# Reading a nanobody interface on podocin

The target is podocin from a pit viper (Crotalinae), possibly a single domain of the protein: MILLHSRLSLQIFTKDPLIIDVDGVIYYRVQDAFLAVTKISDVDAATNLLAKAIMKNTLGAQTLSHLISDREKIAKEIQVLLDNITRDWGVKVEHVEIKNVKTQVNVRGSV

The starting binder is a nanobody of 113 residues: EVQLVESGGGVVQPGGSLRLSCVASRIISRLEIVAWYRQTPGNQRDWLATITTDGDVFYADSVKGRFTVSRDNAKNTVYLQMNSLRPEDTALYYCRDQIKDYWGQGTLVTVSS

Computed backbone of the complex, before any changes:
Amino acid sequence: MILLHSRLSLQIFTKDPLIIDVDGVIYYRVQDAFLAVTKISDVDAATNLLAKAIMKNTLGAQTLSHLISDREKIAKEIQVLLDNITRDWGVKVEHVEIKNVKTQVNVRGSV
Amino acid sequence: EVQLVESGGGVVQPGGSLRLSCVASRIISRLEIVAWYRQTPGNQRDWLATITTDGDVFYADSVKGRFTVSRDNAKNTVYLQMNSLRPEDTALYYCRDQIKDYWGQGTLVTVSS
């Protein structure tokens, strides 16, 4: 079926602690169309809300330096967790990208 | 050893209500993303609802409007409120922490007159 994507922007409190802004992309498809239409009314809304929750949980357990150094491994962890849950409503999560990571210092900038 | 414990199951009349609880052992870490399932003999476990750490809930359409999931993080507990129960709701009910992949042993709900 068609590969879908969803863009997410989150504010996260890291383990450091630091406040960061994170952009992510979730790539997913309906793998079981019967389950997706019979189990839940709005599969895209459920998948997006779950993706936000898993990203907040997973990234909040990281230091900023670990997130930067292991970005692809952390994104894979998020993909695995998300995919395991979304199977309950017939969605396969294929890929997760962590695009941008900005600290509050970087966001405020020097003006 | 047992990581999660469900309770509150029992026998109830059609149209009745029950509230189930899912608690983690005090030694086990806090509950994270929790789902409720039910199972009847000879069938696969059926997903009912998921509650996130922040308290957002998604429901299977089969139970939407009748079942409500909530959590009390101070007590490290997740609840399933079941209203307007029907005989087809008779099942063994499980909770699962979907981050840690912890399961409970199940609590039996029987809806009959």

Residues are numbered sequentially along each chain, not by an antibody scheme. All structures and binding outcomes here are computed predictions, and none comes from an assay.

The site is mostly helical. One stretch of the target contributes Ala46, Leu49, Leu50, Ala53, Ile54 and Asn57, and another contributes Leu81, Asn84, Ile85, Asp88 and Trp89. Lys39 and the loop residues Ile40 and Ser41 complete it. The nanobody starts out touching this surface with its framework and all three CDR loops. Each round alters the parent sequence, meaning the best design so far, and is judged against it.

## CDR2 and its surroundings

Round 1. What happens when D56K reverses a charge in the binder's CDR2?

Result: The modelled interface deteriorates sharply. In the parent, binder Asp56 rests against target Leu49, but the variant cannot be placed on the target with confidence. Lysine may be too long here, or its charge may be unwelcome near the target's own Lys56, which pairs with binder Asp54. Without a reliable pose, both are guesses.

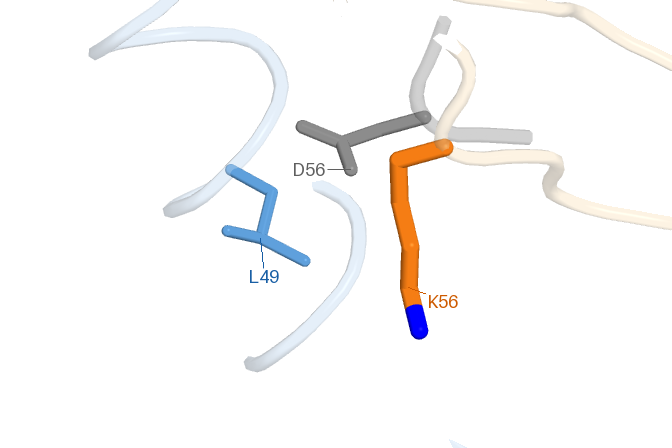
D56K is shown with target Leu49, with the old side chain in gray, the new one in orange and the target's residues in blue. Here and below, any dashes link polar atoms that lie close in one sampled model; the discussion ignores those that don't recur across predictions.

Round 2. How does the binder respond to E32R in CDR1 together with D56E and Y59F in CDR2?

Result: The modelled interface is essentially unchanged, and the parent stays. Binder Glu32 hydrogen-bonds to target Asn57, whereas arginine only grazes it. The binder's Glu56 keeps the packing on target Leu49, and its Phe59 remains peripheral, as the tyrosine is. The hydrogen bond looks dispensable, although the substitutions could be offsetting one another.

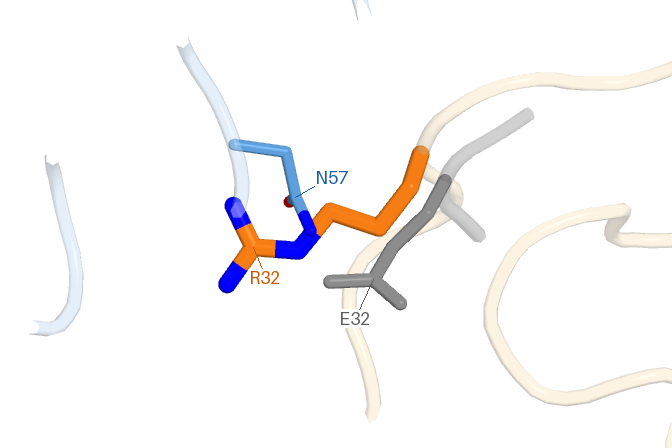
E32R is shown with target Asn57.

Round 3. What does D56T do, putting a neutral, branched side chain in CDR2?

Result: The modelled interface improves, and this becomes the parent sequence. Binder Thr56 still lies against target Leu49, and its methyl group plausibly suits a leucine better than a carboxylate does.

Other contacts rearrange as well. Binder Ile33 leaves target Leu50 and picks up Ile85, while binder Arg96 and the backbone of Gln98 form hydrogen bonds to target Asn84. Binder Glu32 loses its bond to target Asn57, and binder Asp54 loses its salt bridge to target Lys56. The benefit may therefore be partly indirect.

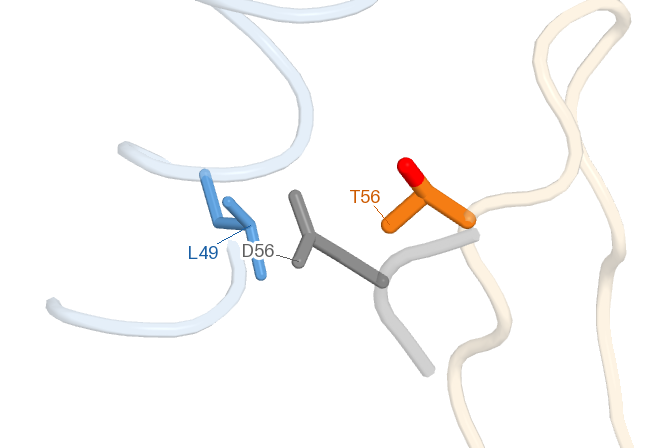
D56T is shown with target Leu49.

Round 4. What follows when T56S removes that methyl group?

Result: The modelled interface deteriorates. Binder Ser56 holds no lasting contact with the target. The binder also loses the packing of Ile33 on target Ile85, the packing of Ala60 on target Lys39, and the bond from Arg96 to target Asn84. Since serine keeps the hydroxyl, the methyl seems to be what engages target Leu49 in this parent.

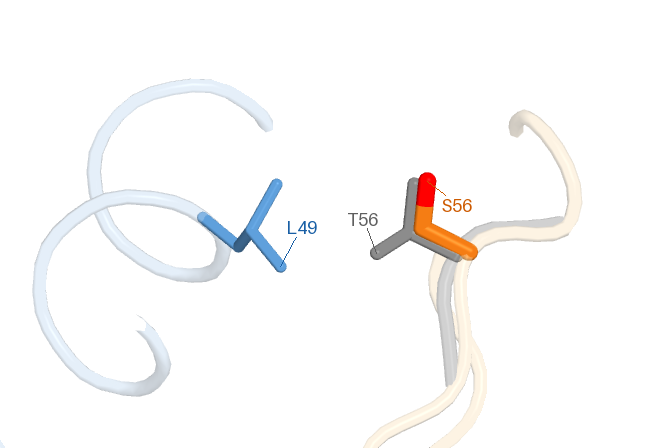
T56S is shown with target Leu49, with the old binder laid onto the new pose.

Round 5. How do F58L and Y59A in CDR2 fare alongside R96Y in CDR3?

Result: Together they make the modelled interface deteriorate. Binder Phe58 spans target Ala46, Leu49, Leu50 and Trp89, while leucine reaches only the first two. Binder Tyr96 does not replace arginine's bond to target Asn84, and position 59 stays marginal. Binder Ile33 also comes off target Ile85, and hydrogen bonds from binder Asp61 and Gln98 are lost. No one substitution can be singled out.

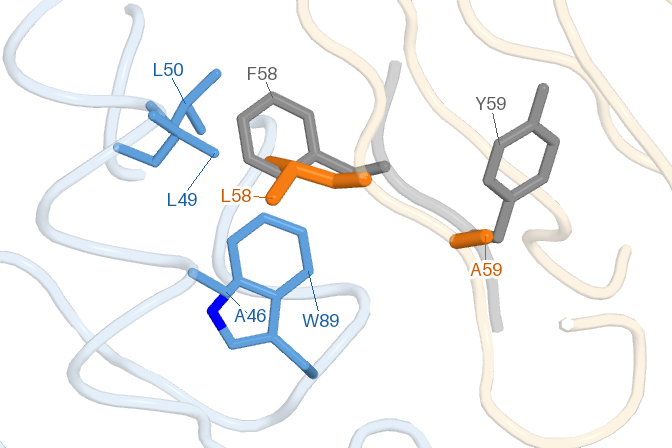
F58L and Y59A are shown with target Ala46, Leu49, Leu50 and Trp89.

Round 6. What about T52S and F58E in CDR2, with I99Y in CDR3?

Result: The modelled interface deteriorates badly, leaving no trustworthy pose. In the parent, binder Thr52 skims target Leu50 and Ala53, binder Ile99 leans on target Leu81, and binder Phe58 covers its hydrophobic patch. Burying a glutamate on that patch should be costly, which makes F58E a reasonable suspect, but it is not tested alone.

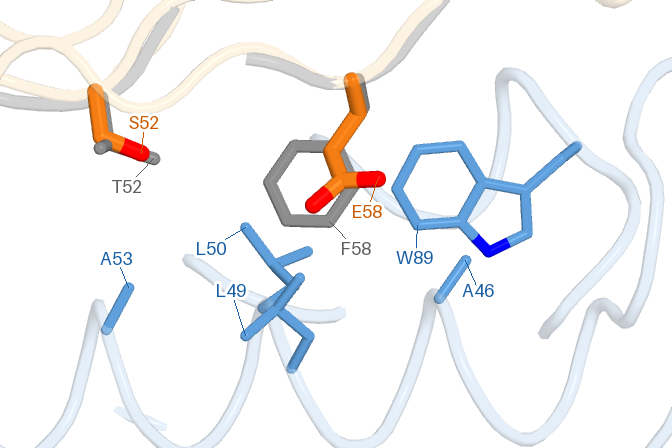
F58E and T52S, with the variant laid onto the earlier design's pose, are shown with target Ala46, Leu49, Leu50, Ala53 and Trp89.

Round 7. What is the effect of Y59S, which trades a CDR2 ring for a small polar group?

Result: The modelled interface deteriorates. At binder position 59, tyrosine and serine alike only brush target Ile40, so the contacts do not explain the loss.

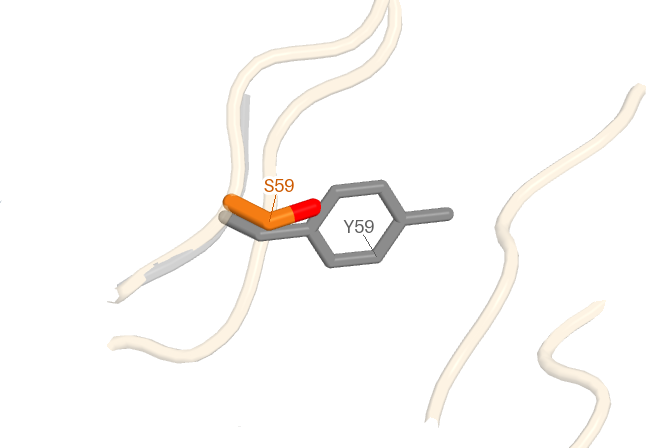
Y59S is shown, with no target residue close enough to be drawn.

## Position 98 in CDR3

Round 8. What happens when Q98L swaps an amide for a hydrocarbon side chain?

Result: A large deterioration of the modelled interface follows. Binder Gln98 packs against target Ile85, hydrogen-bonds to Asp88 and reaches Asn84 through its backbone. Leucine keeps only the packing. Binder Arg96 also loses its bond to target Asn84, and binder Asp61 no longer packs on target Ser41. A side chain that cannot hydrogen-bond seems a poor match for a spot flanked by polar groups.

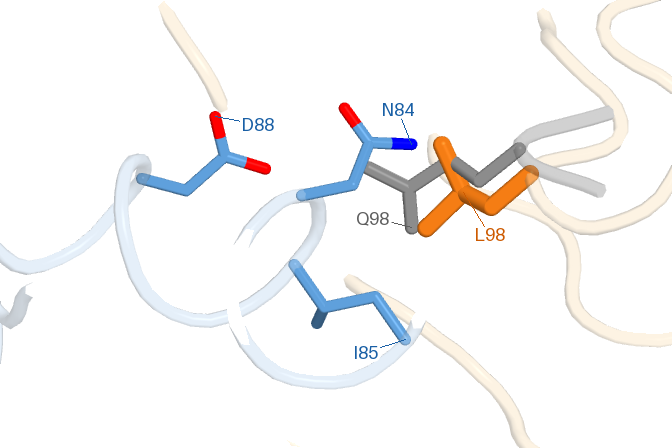
Q98L is shown with target Asn84, Ile85 and Asp88.

Round 9. And what if the substitution is Q98H, bringing in an imidazole ring?

Result: The modelled interface improves, and His98 joins Thr56 in the parent sequence. The histidine hydrogen-bonds to target Asn84 and packs against both Asn84 and Ile85, though it lacks glutamine's bond to Asp88. A flat ring with polar nitrogens can pack and hydrogen-bond at once, which probably suits this mixed surface.

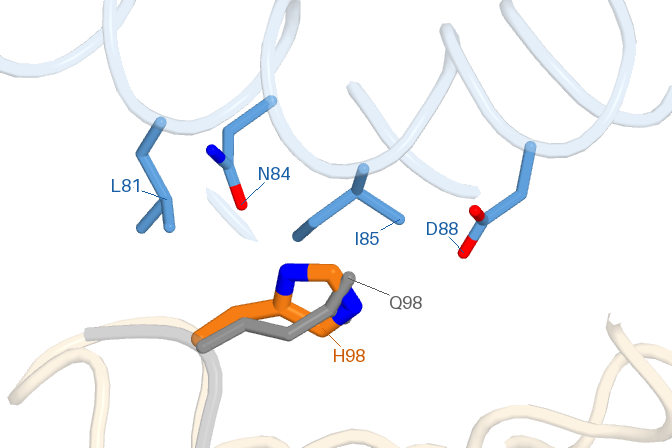
Q98H is shown with target Leu81, Asn84, Ile85 and Asp88.

## The CDR loops against the helical face

Round 10. How does CDR2 take D54E, T56S and Y59W together?

Result: The modelled interface deteriorates steeply. Binder residue 54 exchanges a faint contact with target Ala53 for an equally faint one with target Lys56, and binder Trp59 hardly reaches target Ile40. Binder Ser56 again fails to hold target Leu49. That echoes round 4, but the contacts do not explain why this loss is larger.

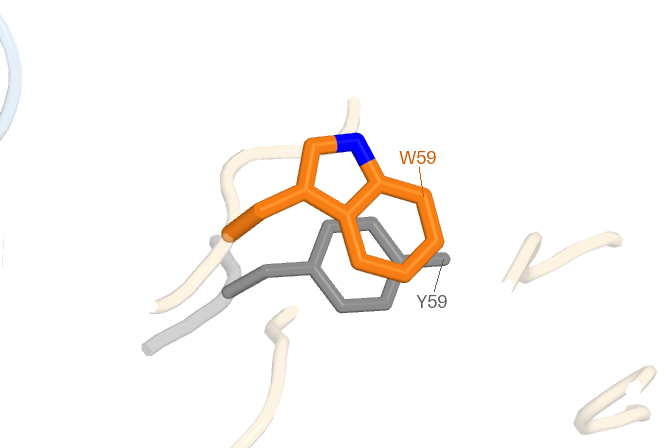
Y59W is shown, with no target residue close enough to be drawn.

Round 11. What comes of changing every loop, with I33V in CDR1, T52I in CDR2 and I99T in CDR3?

Result: The modelled interface improves, and all three substitutions pass into the parent sequence. Where binder Thr52 only skims the helix, Ile52 packs against target Ala53 and Ile54. Binder Val33 keeps the contact with target Ile85, and binder Thr99 largely withdraws from target Leu81. Elsewhere, binder His98 gains a hydrogen bond to target Asp88, while binder Thr56 loosens from target Leu49.

Replacing a hydroxyl with hydrocarbon beside nonpolar residues is an appealing explanation, but the credit belongs to the set.

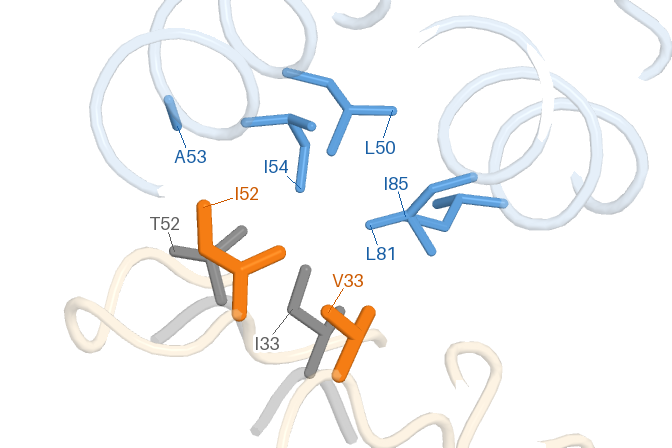
I33V and T52I are shown with target Leu50, Ala53, Ile54, Leu81 and Ile85.

Round 12. What if I52F, F58V and T99L redistribute hydrophobic bulk across CDR2 and CDR3?

Result: The modelled interface deteriorates severely. Binder Phe52 lies on target Leu50 and Ala53, giving up Ile54, and binder Val58 retains only a trace of contact with target Leu49. Binder Leu99 finds target Asn57, but binder Val33 loses target Ile85 and binder His98 loses its bond to target Asp88. All the new side chains are hydrophobic, so their shapes are the likelier problem.

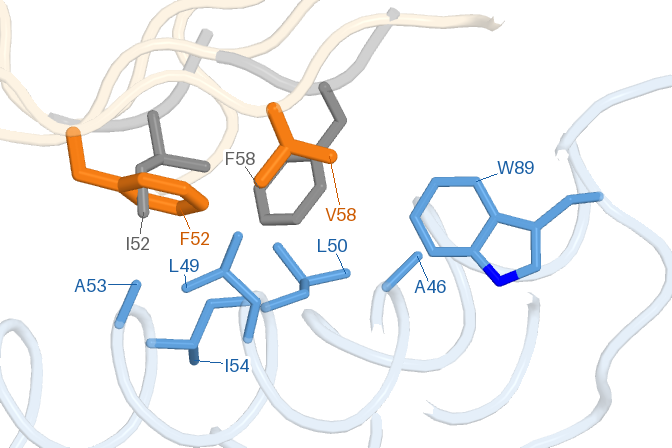
F58V and I52F are shown with target Ala46, Leu49, Leu50, Ala53, Ile54 and Trp89.

Round 13. What happens when D54S, T56A and F58V make three CDR2 side chains smaller?

Result: The modelled interface deteriorates by a wide margin. Binder Ser54 and Ala56 only graze target Ala53. Binder Val58 packs on target Trp89 but leaves Ala46, Leu49 and Leu50 uncovered, while binder Trp47 picks up target Ile40. Valine seems too short to span the patch, although the other substitutions may contribute.

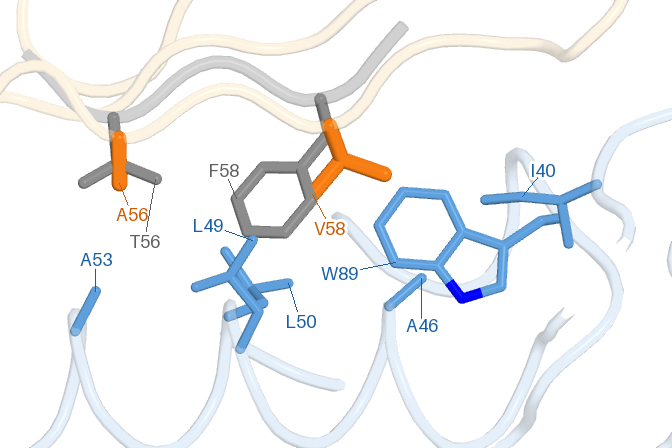
F58V and T56A are shown with target Ile40, Ala46, Leu49, Leu50, Ala53 and Trp89.

Round 14. What does I52F do on its own?

Result: The modelled interface deteriorates sharply, and the binder shifts on the target. Binder Phe52 sits on target Leu49 and Leu50, where isoleucine sits on Ala53 and Ile54. Binder Phe58 slides off target Leu50 and Trp89 toward Ala45, and binder Val33 loses target Ile85.

New contacts, from binder Thr56 to target Leu49 and from binder His98 to target Leu50, do not compensate. The ring is probably too bulky for the original fit, and it could account for much of the loss in round 12.

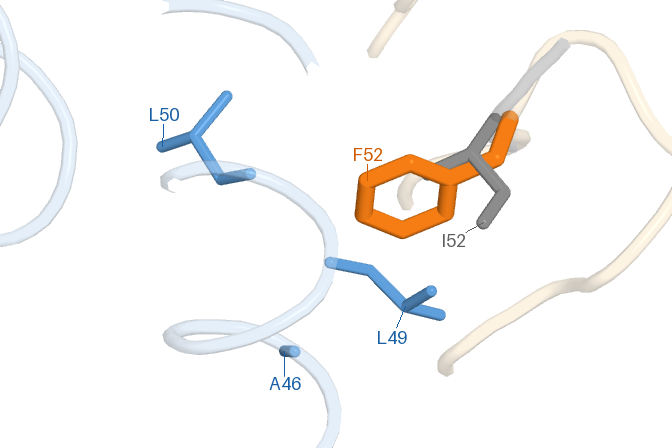
I52F is shown with target Ala46, Leu49 and Leu50, with the old binder laid onto the new pose.

Round 15. How do V33L, F58L and T99S, one in each loop, work together?

Result: Their combined effect is a large deterioration of the modelled interface. Binder residue 33 moves from target Ile85 to Ile54 and Leu81, and binder Leu58 holds target Ala46 and Trp89 but misses Leu49 and Leu50. Binder Ser99 stays marginal. Binder Thr56 regains target Leu49, while binder His98 loses its bond to target Asp88. As in round 5, leucine at 58 covers only part of the patch, though its share of the loss is uncertain.

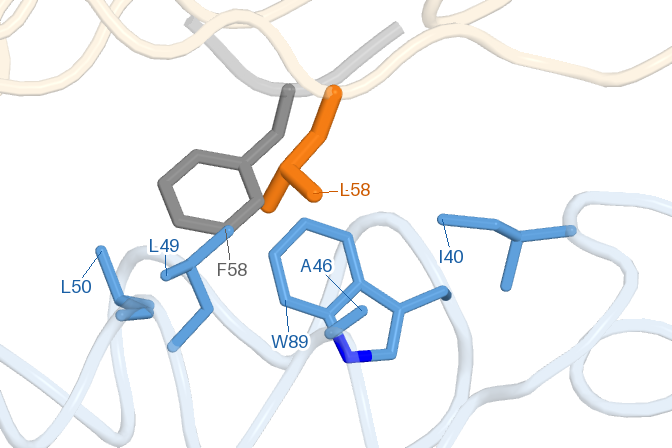
F58L is shown with target Ile40, Ala46, Leu49, Leu50 and Trp89.

## Individual positions along CDR2

Round 16. What does Y59N do, putting an amide in place of the ring?

Result: The modelled interface holds about level, and the parent is kept. Binder Asn59 lightly touches target Lys39 and Ile40, and binder Thr56 packs on target Leu49 again. A ring is evidently not required at 59. The contacts do not reveal why asparagine is tolerated when serine, in an earlier parent, is not.

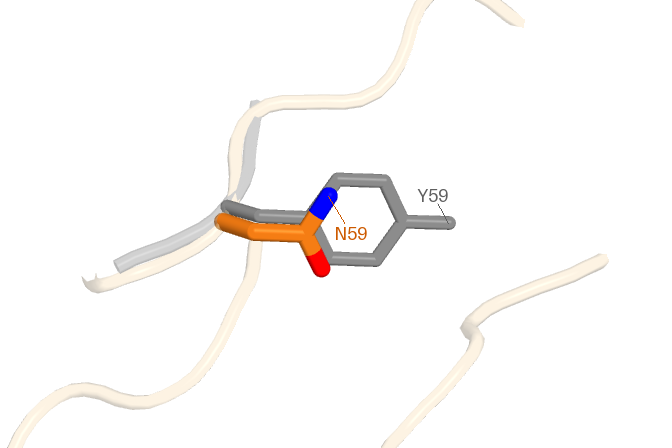
Y59N is shown, with no target residue close enough to be drawn.

Round 17. How does the binder take T56N, another neutral polar residue at this position?

Result: There is no real change in the modelled interface, so threonine stays. Binder Thr56 only brushes target Leu49 in this parent, and asparagine only brushes target Ala53. The methyl group may matter less since round 11 loosened its contact, a reminder that a residue's value depends on its neighbours.

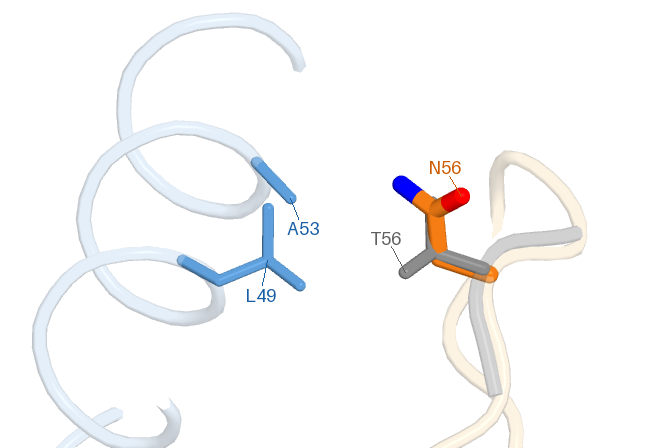
T56N is shown with target Leu49 and Ala53.

Round 18. What follows when D54N removes a negative charge while keeping the shape?

Result: The modelled interface stays much the same, as does the choice of parent. Aspartate and asparagine at binder position 54 both make only glancing contact with target Ala53. The salt bridge to target Lys56 is lost in round 3, so the charge probably has little to do.

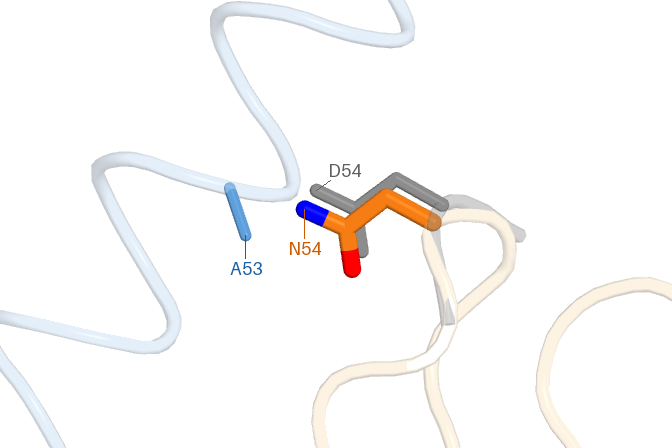
D54N is shown with target Ala53.

Round 19. What happens when F58H exchanges one aromatic ring for another?

Result: The modelled interface deteriorates drastically, and no dependable pose emerges. Binder Phe58 lies across target Ala46, Leu49, Leu50 and Trp89. Histidine is smaller and more polar, and this patch probably offers its nitrogens few partners. Aromaticity alone appears insufficient here.

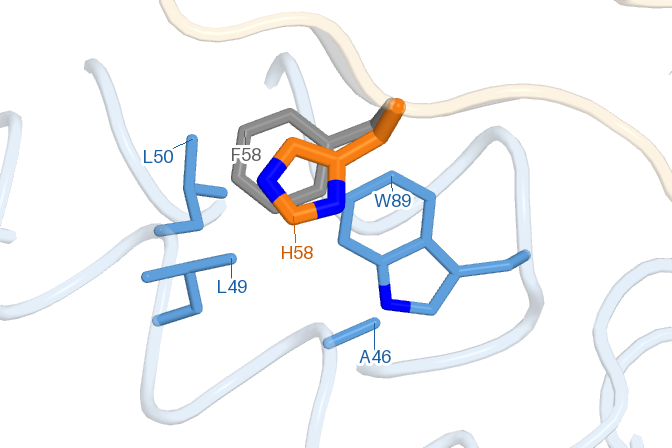
F58H, with the variant laid onto the earlier design's pose, is shown with target Ala46, Leu49, Leu50 and Trp89.

## The whole interface

The best design is the one from round 11, carrying I33V, T52I, D56T, Q98H and I99T. Its modelled interface is confidently predicted and greatly improved over the start.

Its sequence is: EVQLVESGGGVVQPGGSLRLSCVASRIISRLEVVAWYRQTPGNQRDWLATIITDGTVFYADSVKGRFTVSRDNAKNTVYLQMNSLRPEDTALYYCRDHTKDYWGQGTLVTVSS

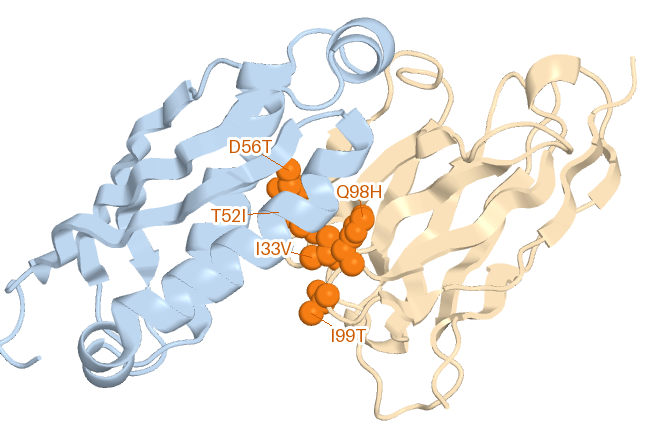
The whole final complex is shown with the target in pale blue, the binder in pale orange and the side chains that differ from the start as orange spheres.

The predictions favor a closely fitted hydrophobic centre. Binder Phe58 covers target Ala46, Leu49, Leu50 and Trp89, and every variant that replaces it does worse, although only histidine is tested alone. Binder Ile52 meets target Ala53 and Ile54, and binder Val33 meets target Ile85. Both are branched aliphatic residues, adopted together with Thr99. At binder position 98, the predictions favor a side chain that can both pack and hydrogen-bond, as histidine does with target Ile85 and Asp88.

The framework supplies the other side of the interface, though no round tests its residues. Binder Tyr37 hydrogen-bonds to target Asp88, binder Asp46 forms a salt bridge with target Lys39, and binder Trp47 packs against target Lys39, Asp88 and Trp89. Binder Ala60 also rests on Lys39, while binder Asp61 grips the target from Lys39 to Ser41, partly through backbone hydrogen bonds.

The edge of CDR2, where binder Thr53 touches target Asn57, allows more freedom: asparagine is tolerated singly at binder positions 54, 56 and 59. What the predictions disfavor in the binder is a smaller or polar residue at 58, a bulky ring at 52, leucine at 98, lysine at 56, and serine at 56 or 59.